# Fitting a nanobody to Treponema Prp

How can a binder cover greasy side chains while satisfying the charges that lie among them? That is the problem on this largely β-strand surface of the ribosomal processing cysteine protease Prp from Treponema. All structures and outcomes here are computed, with each effect drawn from comparing predicted complexes rather than from measurement.

The target, possibly one domain of the protein: MLLEVGDRGQFLSAVASGHAARGTRGGDVVCAAVSVLLRTAVLGLERLGPQIEAADRGFLSFRVGGCPDSALALLCFTAEFLERGLRTLMQEYPSSVHLCVRRGVVCA

The starting nanobody: QVQLVESGGGLVQSGDSLRLSCTASGRIGSHYLVGWYRQAPGKRRELVADILNNRPRNYADSVKGRFTISRDNTKDTVYLQMNSLKPEDTAVYYCNAIDIEYATEYWGKGTQVTVSS

Numbering is sequential along each chain, not by an antibody scheme. Each candidate is built on and compared with the baseline, the best design so far.

## R57Q

Problem: Binder Arg57, in CDR2, forms a salt bridge with target Glu4. Does R57Q reduce how well the binder holds on?

Solution: Yes, the predicted hold is greatly reduced. No reliable binding pose emerges, perhaps because glutamine gives up the ion pair and offers little in exchange.

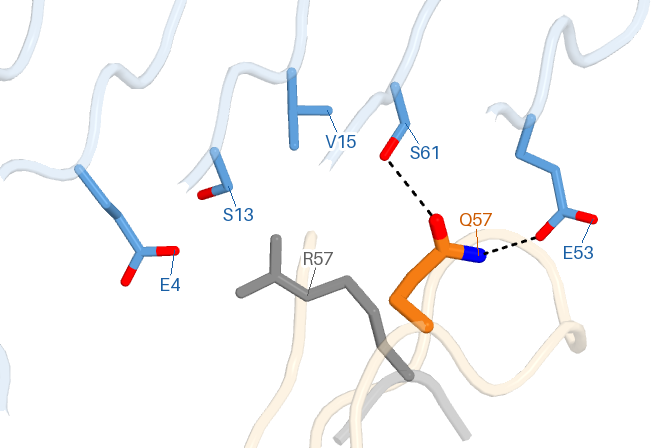
R57Q near target Glu4, Val15 and Glu53, with the old side chain gray, the new one orange and target residues blue. These views use one predicted model apiece and draw its polar contacts as dashes; the description keeps to bonds found in a majority of the models.

## R57D

Problem: R57D reverses the charge facing target Glu4. Should it go into affinity maturation?

Solution: No, it is predicted to undermine binding. Asp57 pairs with target Arg63 but sits near the like-charged Glu53, and binder Asn58 loses its hydrogen bond to Arg63. These costs probably outweigh the new salt bridge.

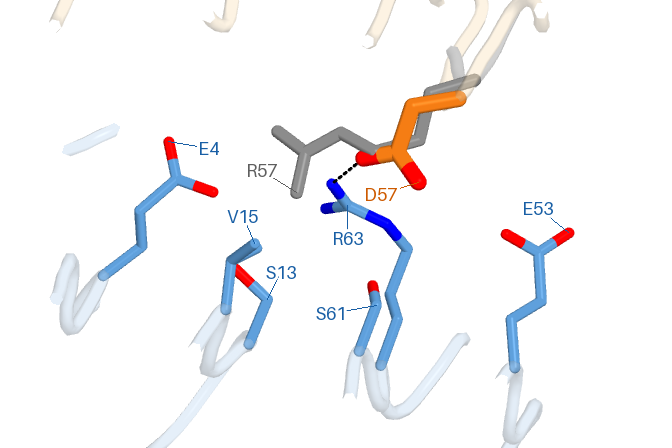
R57D with target Glu4, Glu53 and Arg63.

## R57S+I100F

Problem: Besides Arg57, this candidate changes CDR3's Ile100, which bonds backbone to backbone with target Met1 and packs against Leu2, Val15 and Ala16. What happens to binding with R57S+I100F?

Solution: Predicted binding drops sharply, and the complex cannot be placed with confidence. The lost Glu4 salt bridge, crowding by phenylalanine, or both could be responsible.

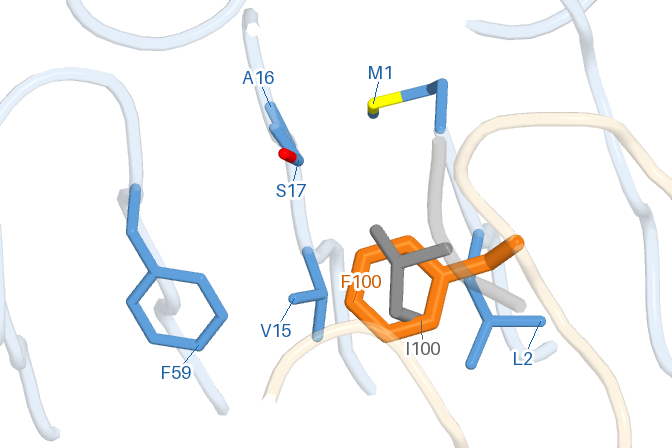
I100F with target Met1, Leu2, Val15 and Ala16.

## N96S

Problem: CDR3's Asn96 hydrogen-bonds to target Arg102. How should N96S rank against the baseline?

Solution: About level in predicted binding, so it is not adopted. Serine keeps the hydrogen bond, suggesting that either small polar group serves.

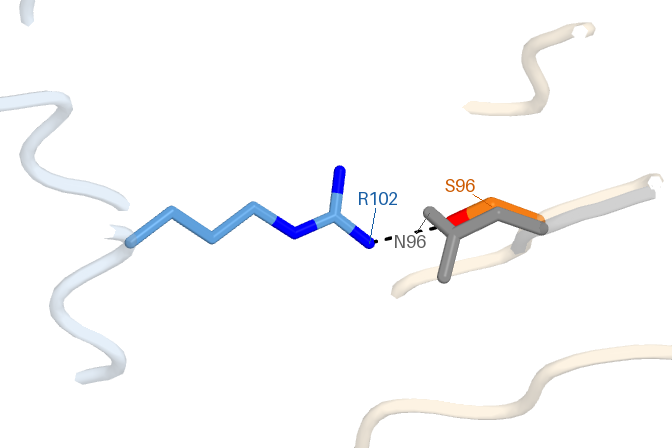
N96S beside target Arg102.

## I100W

Problem: I100W enlarges the side chain lying against target Leu2, Val15 and Ala16. Is it going to bind worse?

Solution: Yes, far worse in the prediction, with no dependable pose. The indole is probably too bulky for a position whose backbone lies so close to target Met1.

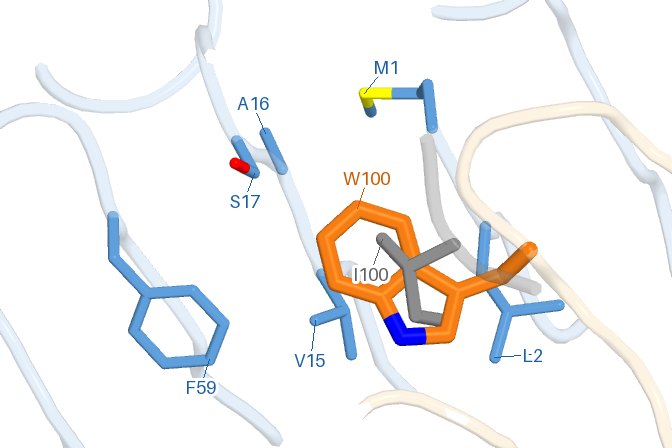
I100W with target Met1, Leu2, Val15 and Ala16.

## Y102L

Problem: CDR3's Tyr102 rests against target Ala20 and His98. Does Y102L loosen the binder's hold?

Solution: No, the predicted hold is essentially unaffected, and the baseline stays. Leu102 only grazes His98, while binder Glu101 gains contact with target Ser17. The aromatic ring seems dispensable.

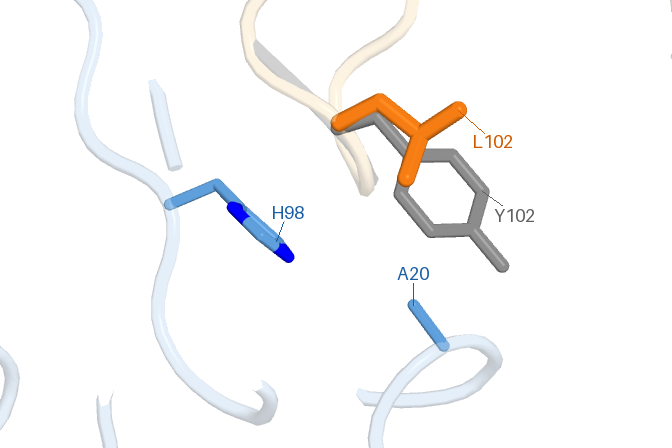
Y102L with target Ala20 and His98.

## R57K+Y102L+A103F

Problem: Binder Arg57 pairs with target Glu4, Tyr102 touches Ala20 and His98, and Ala103 nestles against His98, Leu99 and Cys100. Should R57K+Y102L+A103F go into affinity maturation?

Solution: No, predicted binding suffers badly and the pose becomes uncertain. Y102L is tolerated alone, so suspicion falls on lysine's shorter reach, phenylalanine's bulk, or the combination.

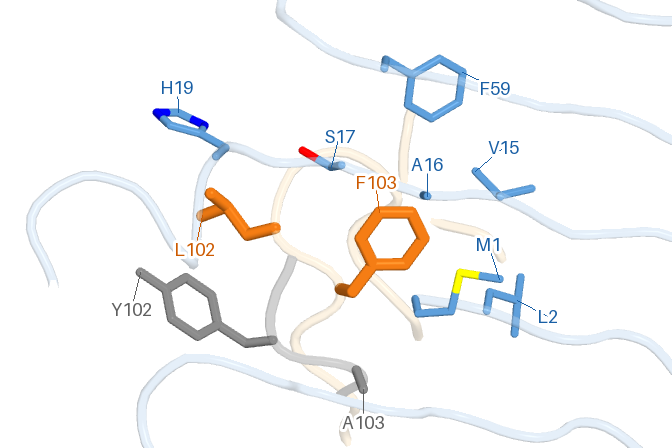
A103F and Y102L with target Met1, Leu2, Val15 and His19.

## Y32W+Y102R

Problem: CDR1's Tyr32 has no lasting target contact, while Tyr102 lies against target Ala20 and His98. What happens to binding with Y32W+Y102R?

Solution: It goes up in the prediction, and this candidate becomes the baseline. Trp32 makes no consistent contact either, and binder Arg102 only brushes His98. Elsewhere, binder Asn53 gains contacts with target Glu53 and Phe59, and Ile100 packs against Met1. Framework contacts with target Val106 and Ala108 disappear, as does binder Glu101's with His19. The binder may settle differently, but neither mutation's own contacts explain the gain.

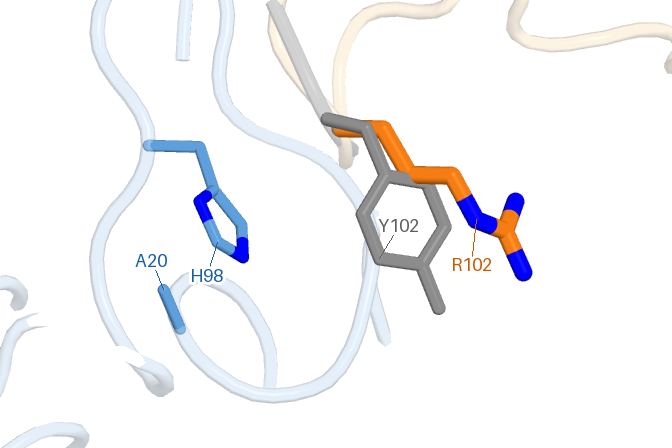
Y102R with target Ala20 and His98.

## L33A+A103W

Problem: CDR1's Leu33 skims target Leu2 and Arg102, and Ala103 fits against His98, Leu99 and Cys100. How should L33A+A103W rank?

Solution: Far below the baseline in predicted binding, with no trustworthy pose. Tryptophan may not fit where a methyl group sat, though trimming Leu33 could also remove support for the loops.

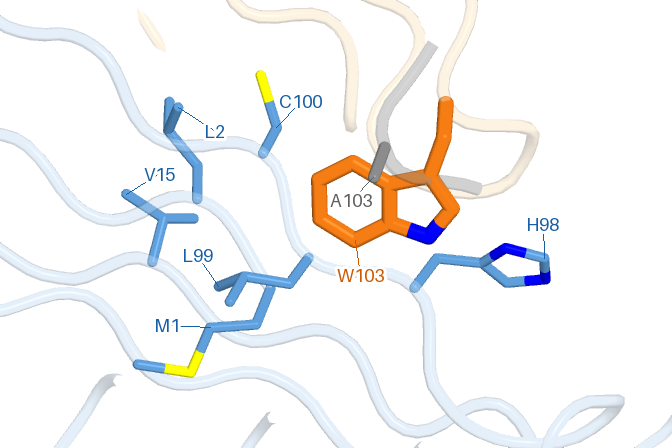
A103W with target His98, Leu99 and Cys100.

## L33M+Y59K

Problem: Binder Leu33 lightly touches target Leu2 and Arg102, and CDR2's Tyr59 just reaches Ala108. Is L33M+Y59K going to bind worse?

Solution: No, about equally by prediction, and the baseline stays. Met33 packs against Leu2, while Lys59 grazes Val106. Binder Asp50 and Arg57 gain polar contacts as Asn53 and Asn58 lose hydrogen bonds, so the changes may cancel.

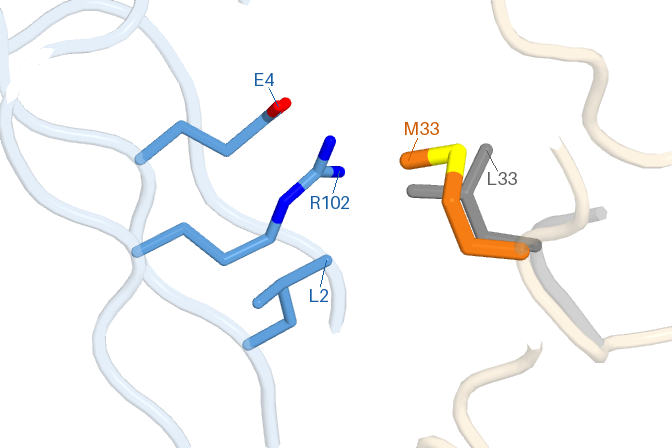
L33M with target Leu2, Glu4 and Arg102.

## N96D+I100L

Problem: Binder Asn96 now only brushes target Arg102, while Ile100 contacts Met1, Leu2, Val15, Ala16 and Ser17. Does N96D+I100L reduce the binder's hold?

Solution: Yes, the modelled hold is reduced. Asp96 forms a salt bridge with Arg102, and the framework gains contacts near the target's C-terminus. Leu100 keeps the backbone bond but packs against only Met1 and Val15. Leucine's different branching may suit this patch less well, although neither mutation is tested alone.

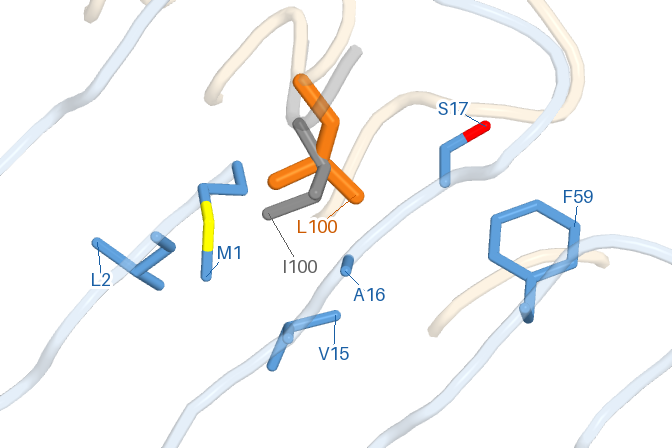
I100L with target Met1, Leu2, Val15, Ala16 and Ser17.

## R57W

Problem: In this baseline, binder Arg57 pairs with target Glu4 but also lies near the like-charged Arg63. Should R57W go into affinity maturation?

Solution: Yes, it is predicted to boost binding and becomes the baseline. Trp57 hydrogen-bonds to Glu4, packs against Val15 and Arg63, and bonds to Arg63 through its backbone. Binder Asn58 also reaches Glu4 and Asp50 pairs with target Arg102, while Ile98 trades Leu2 and Arg102 for Cys100.

Tryptophan probably succeeds by keeping a long-reaching donor for Glu4, adding a broad packing face and removing repulsion. Glutamine and aspartate cannot offer all three.

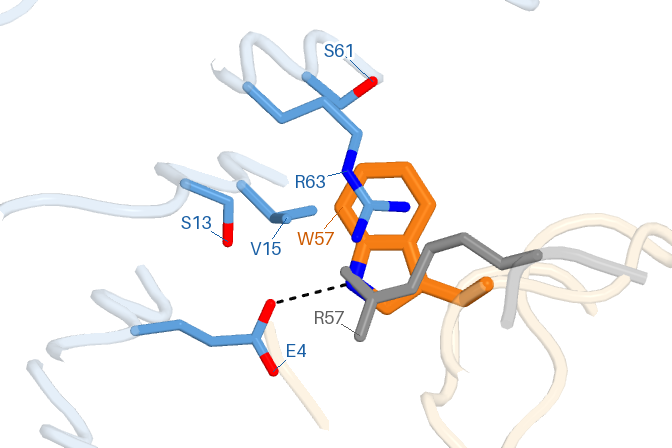
R57W with target Glu4, Val15 and Arg63.

## I100V

Problem: Binder Ile100 now packs against target Met1, Leu2, Val15 and Ser17. What happens to binding with I100V?

Solution: It likely stays put, according to the prediction, and the baseline is unchanged. Val100 retains those contacts and the backbone bond to Met1, and adds Ala16. Valine shares isoleucine's β-branching, which may matter more than the extra carbon.

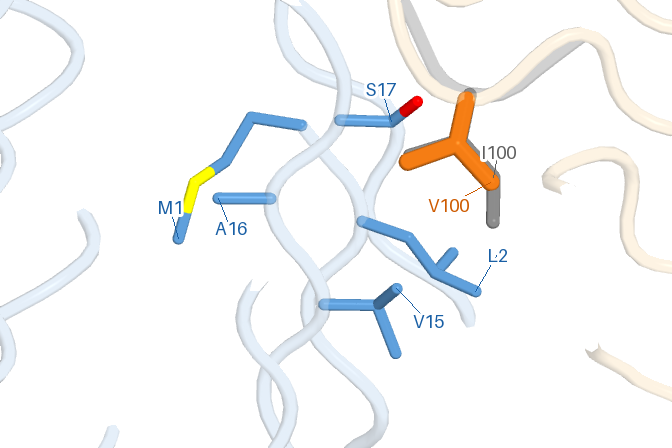
I100V with target Met1, Leu2, Val15, Ala16 and Ser17.

## I98W

Problem: CDR3's Ile98 leans on target Cys100. How should I98W rank?

Solution: Far below the baseline in computed binding. Trp98 touches target Cys100 and Arg102, but binder Ala103 loses Leu99 and Cys100. The large ring plausibly pries that part of the loop away.

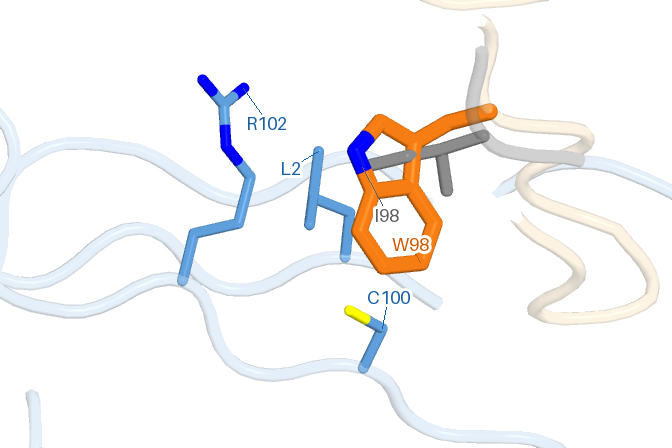
I98W with target Leu2, Cys100 and Arg102.

## R55K+R102V+A103N

Problem: CDR2's Arg55 pairs with target Glu53, binder Arg102 grazes His98, and Ala103 meets His98, Leu99 and Cys100. Is R55K+R102V+A103N going to bind worse?

Solution: Yes, it is expected to bind much worse. Yet Lys55 keeps the salt bridge, Val102 packs against His98, and Asn103 touches His98 and Cys100 while bonding to Leu99's backbone. These contacts do not explain the drop.

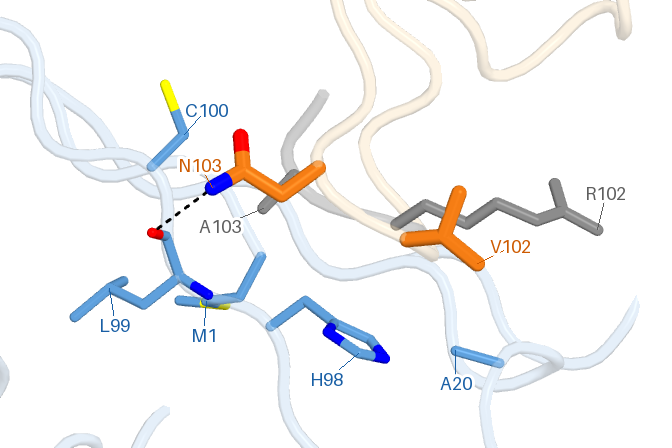
A103N and R102V with target Ala20, His98, Leu99 and Cys100.

## V34I+E101D+A103G

Problem: CDR1's Val34 makes no regular target contact, Glu101 lies against target Ser17 and Gly18, and Ala103 against His98, Leu99 and Cys100. Does V34I+E101D+A103G reduce the hold?

Solution: Yes, the predicted hold weakens. Ile34 stays off the target, Asp101 hydrogen-bonds to Ser17, and Gly103 keeps only faint contact with alanine's partners. Binder His31 and Arg44 gain contacts, but Ile100 loses Leu2 and Ser17. Looser CDR3 packing is a possible cause, though no single mutation can be blamed.

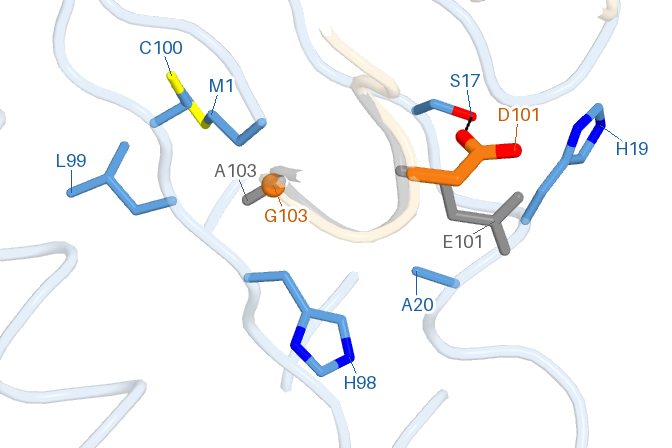
E101D and A103G with target Ser17, His98, Leu99 and Cys100.

## R55K+I98L+I100V

Problem: Binder Arg55 pairs with target Glu53, Ile98 touches Cys100, and Ile100 packs against Met1, Leu2, Val15 and Ser17. Should R55K+I98L+I100V go into affinity maturation?

Solution: Yes, predicted binding improves, making this the baseline. Lys55 hardly reaches Glu53, but Leu98 spans target Leu2, Cys100 and Arg102. Val100 keeps its backbone bond and trades Leu2 for Ala16. Binder Glu105 replaces Asp50 as the partner of target Arg102. Since I100V alone is neutral, Leu98's wider packing is a plausible but unproven source of the gain.

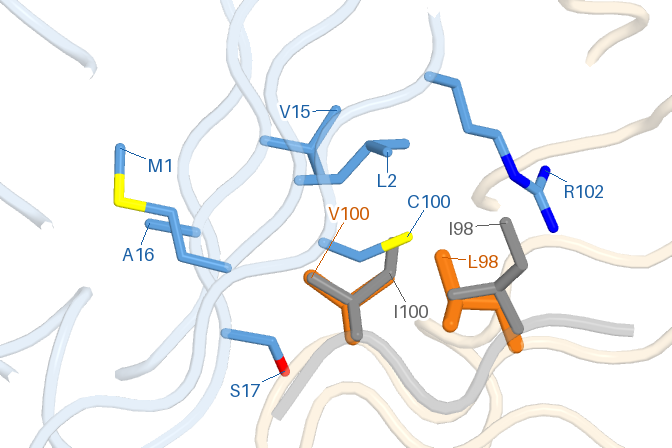
I100V and I98L with target Met1, Leu2, Val15, Cys100 and Arg102.

## The resulting design

The best design carries Y32W+R55K+R57W+I98L+I100V+Y102R. It is predicted to bind far better than the start, with a confidently modelled interface.

Its sequence: QVQLVESGGGLVQSGDSLRLSCTASGRIGSHWLVGWYRQAPGKRRELVADILNNKPWNYADSVKGRFTISRDNTKDTVYLQMNSLKPEDTAVYYCNALDVERATEYWGKGTQVTVSS

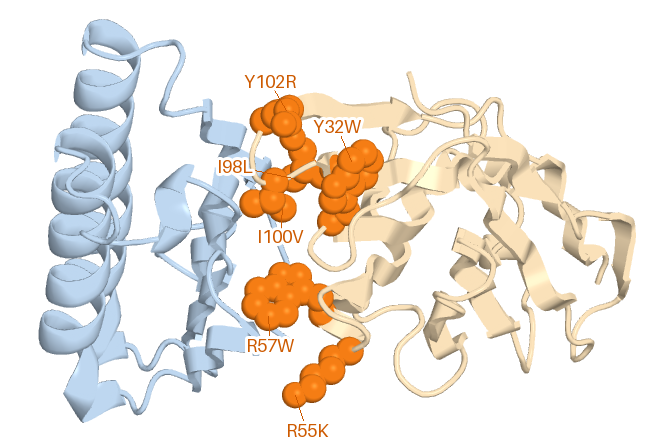
The final complex, with the target pale blue, the binder pale orange and side chains that differ from the start as orange spheres.

## What does this target want from a binder?

In CDR2, the predictions favor tryptophan at 57, bonding to target Glu4 while packing against Val15 and Arg63. Binder Asn58 supports it with hydrogen bonds, while Leu52 and Asn53 cover target Phe59.

In CDR3, they favor compact aliphatic residues. Isoleucine or valine at 100 accompanies the backbone bond to target Met1, leucine at 98 reaches Leu2 and Cys100, and alanine at 103 fits the His98–Cys100 stretch. Target Arg102 takes polar partners, namely binder Glu105 and a small hydrogen-bonding residue at 96. Binder position 102 appears more permissive.

The predictions argue against glutamine or aspartate at 57 and tryptophan at 98 or 100. Replacing Ala103 also looks risky, since every candidate that does so fares worse, though always alongside other mutations.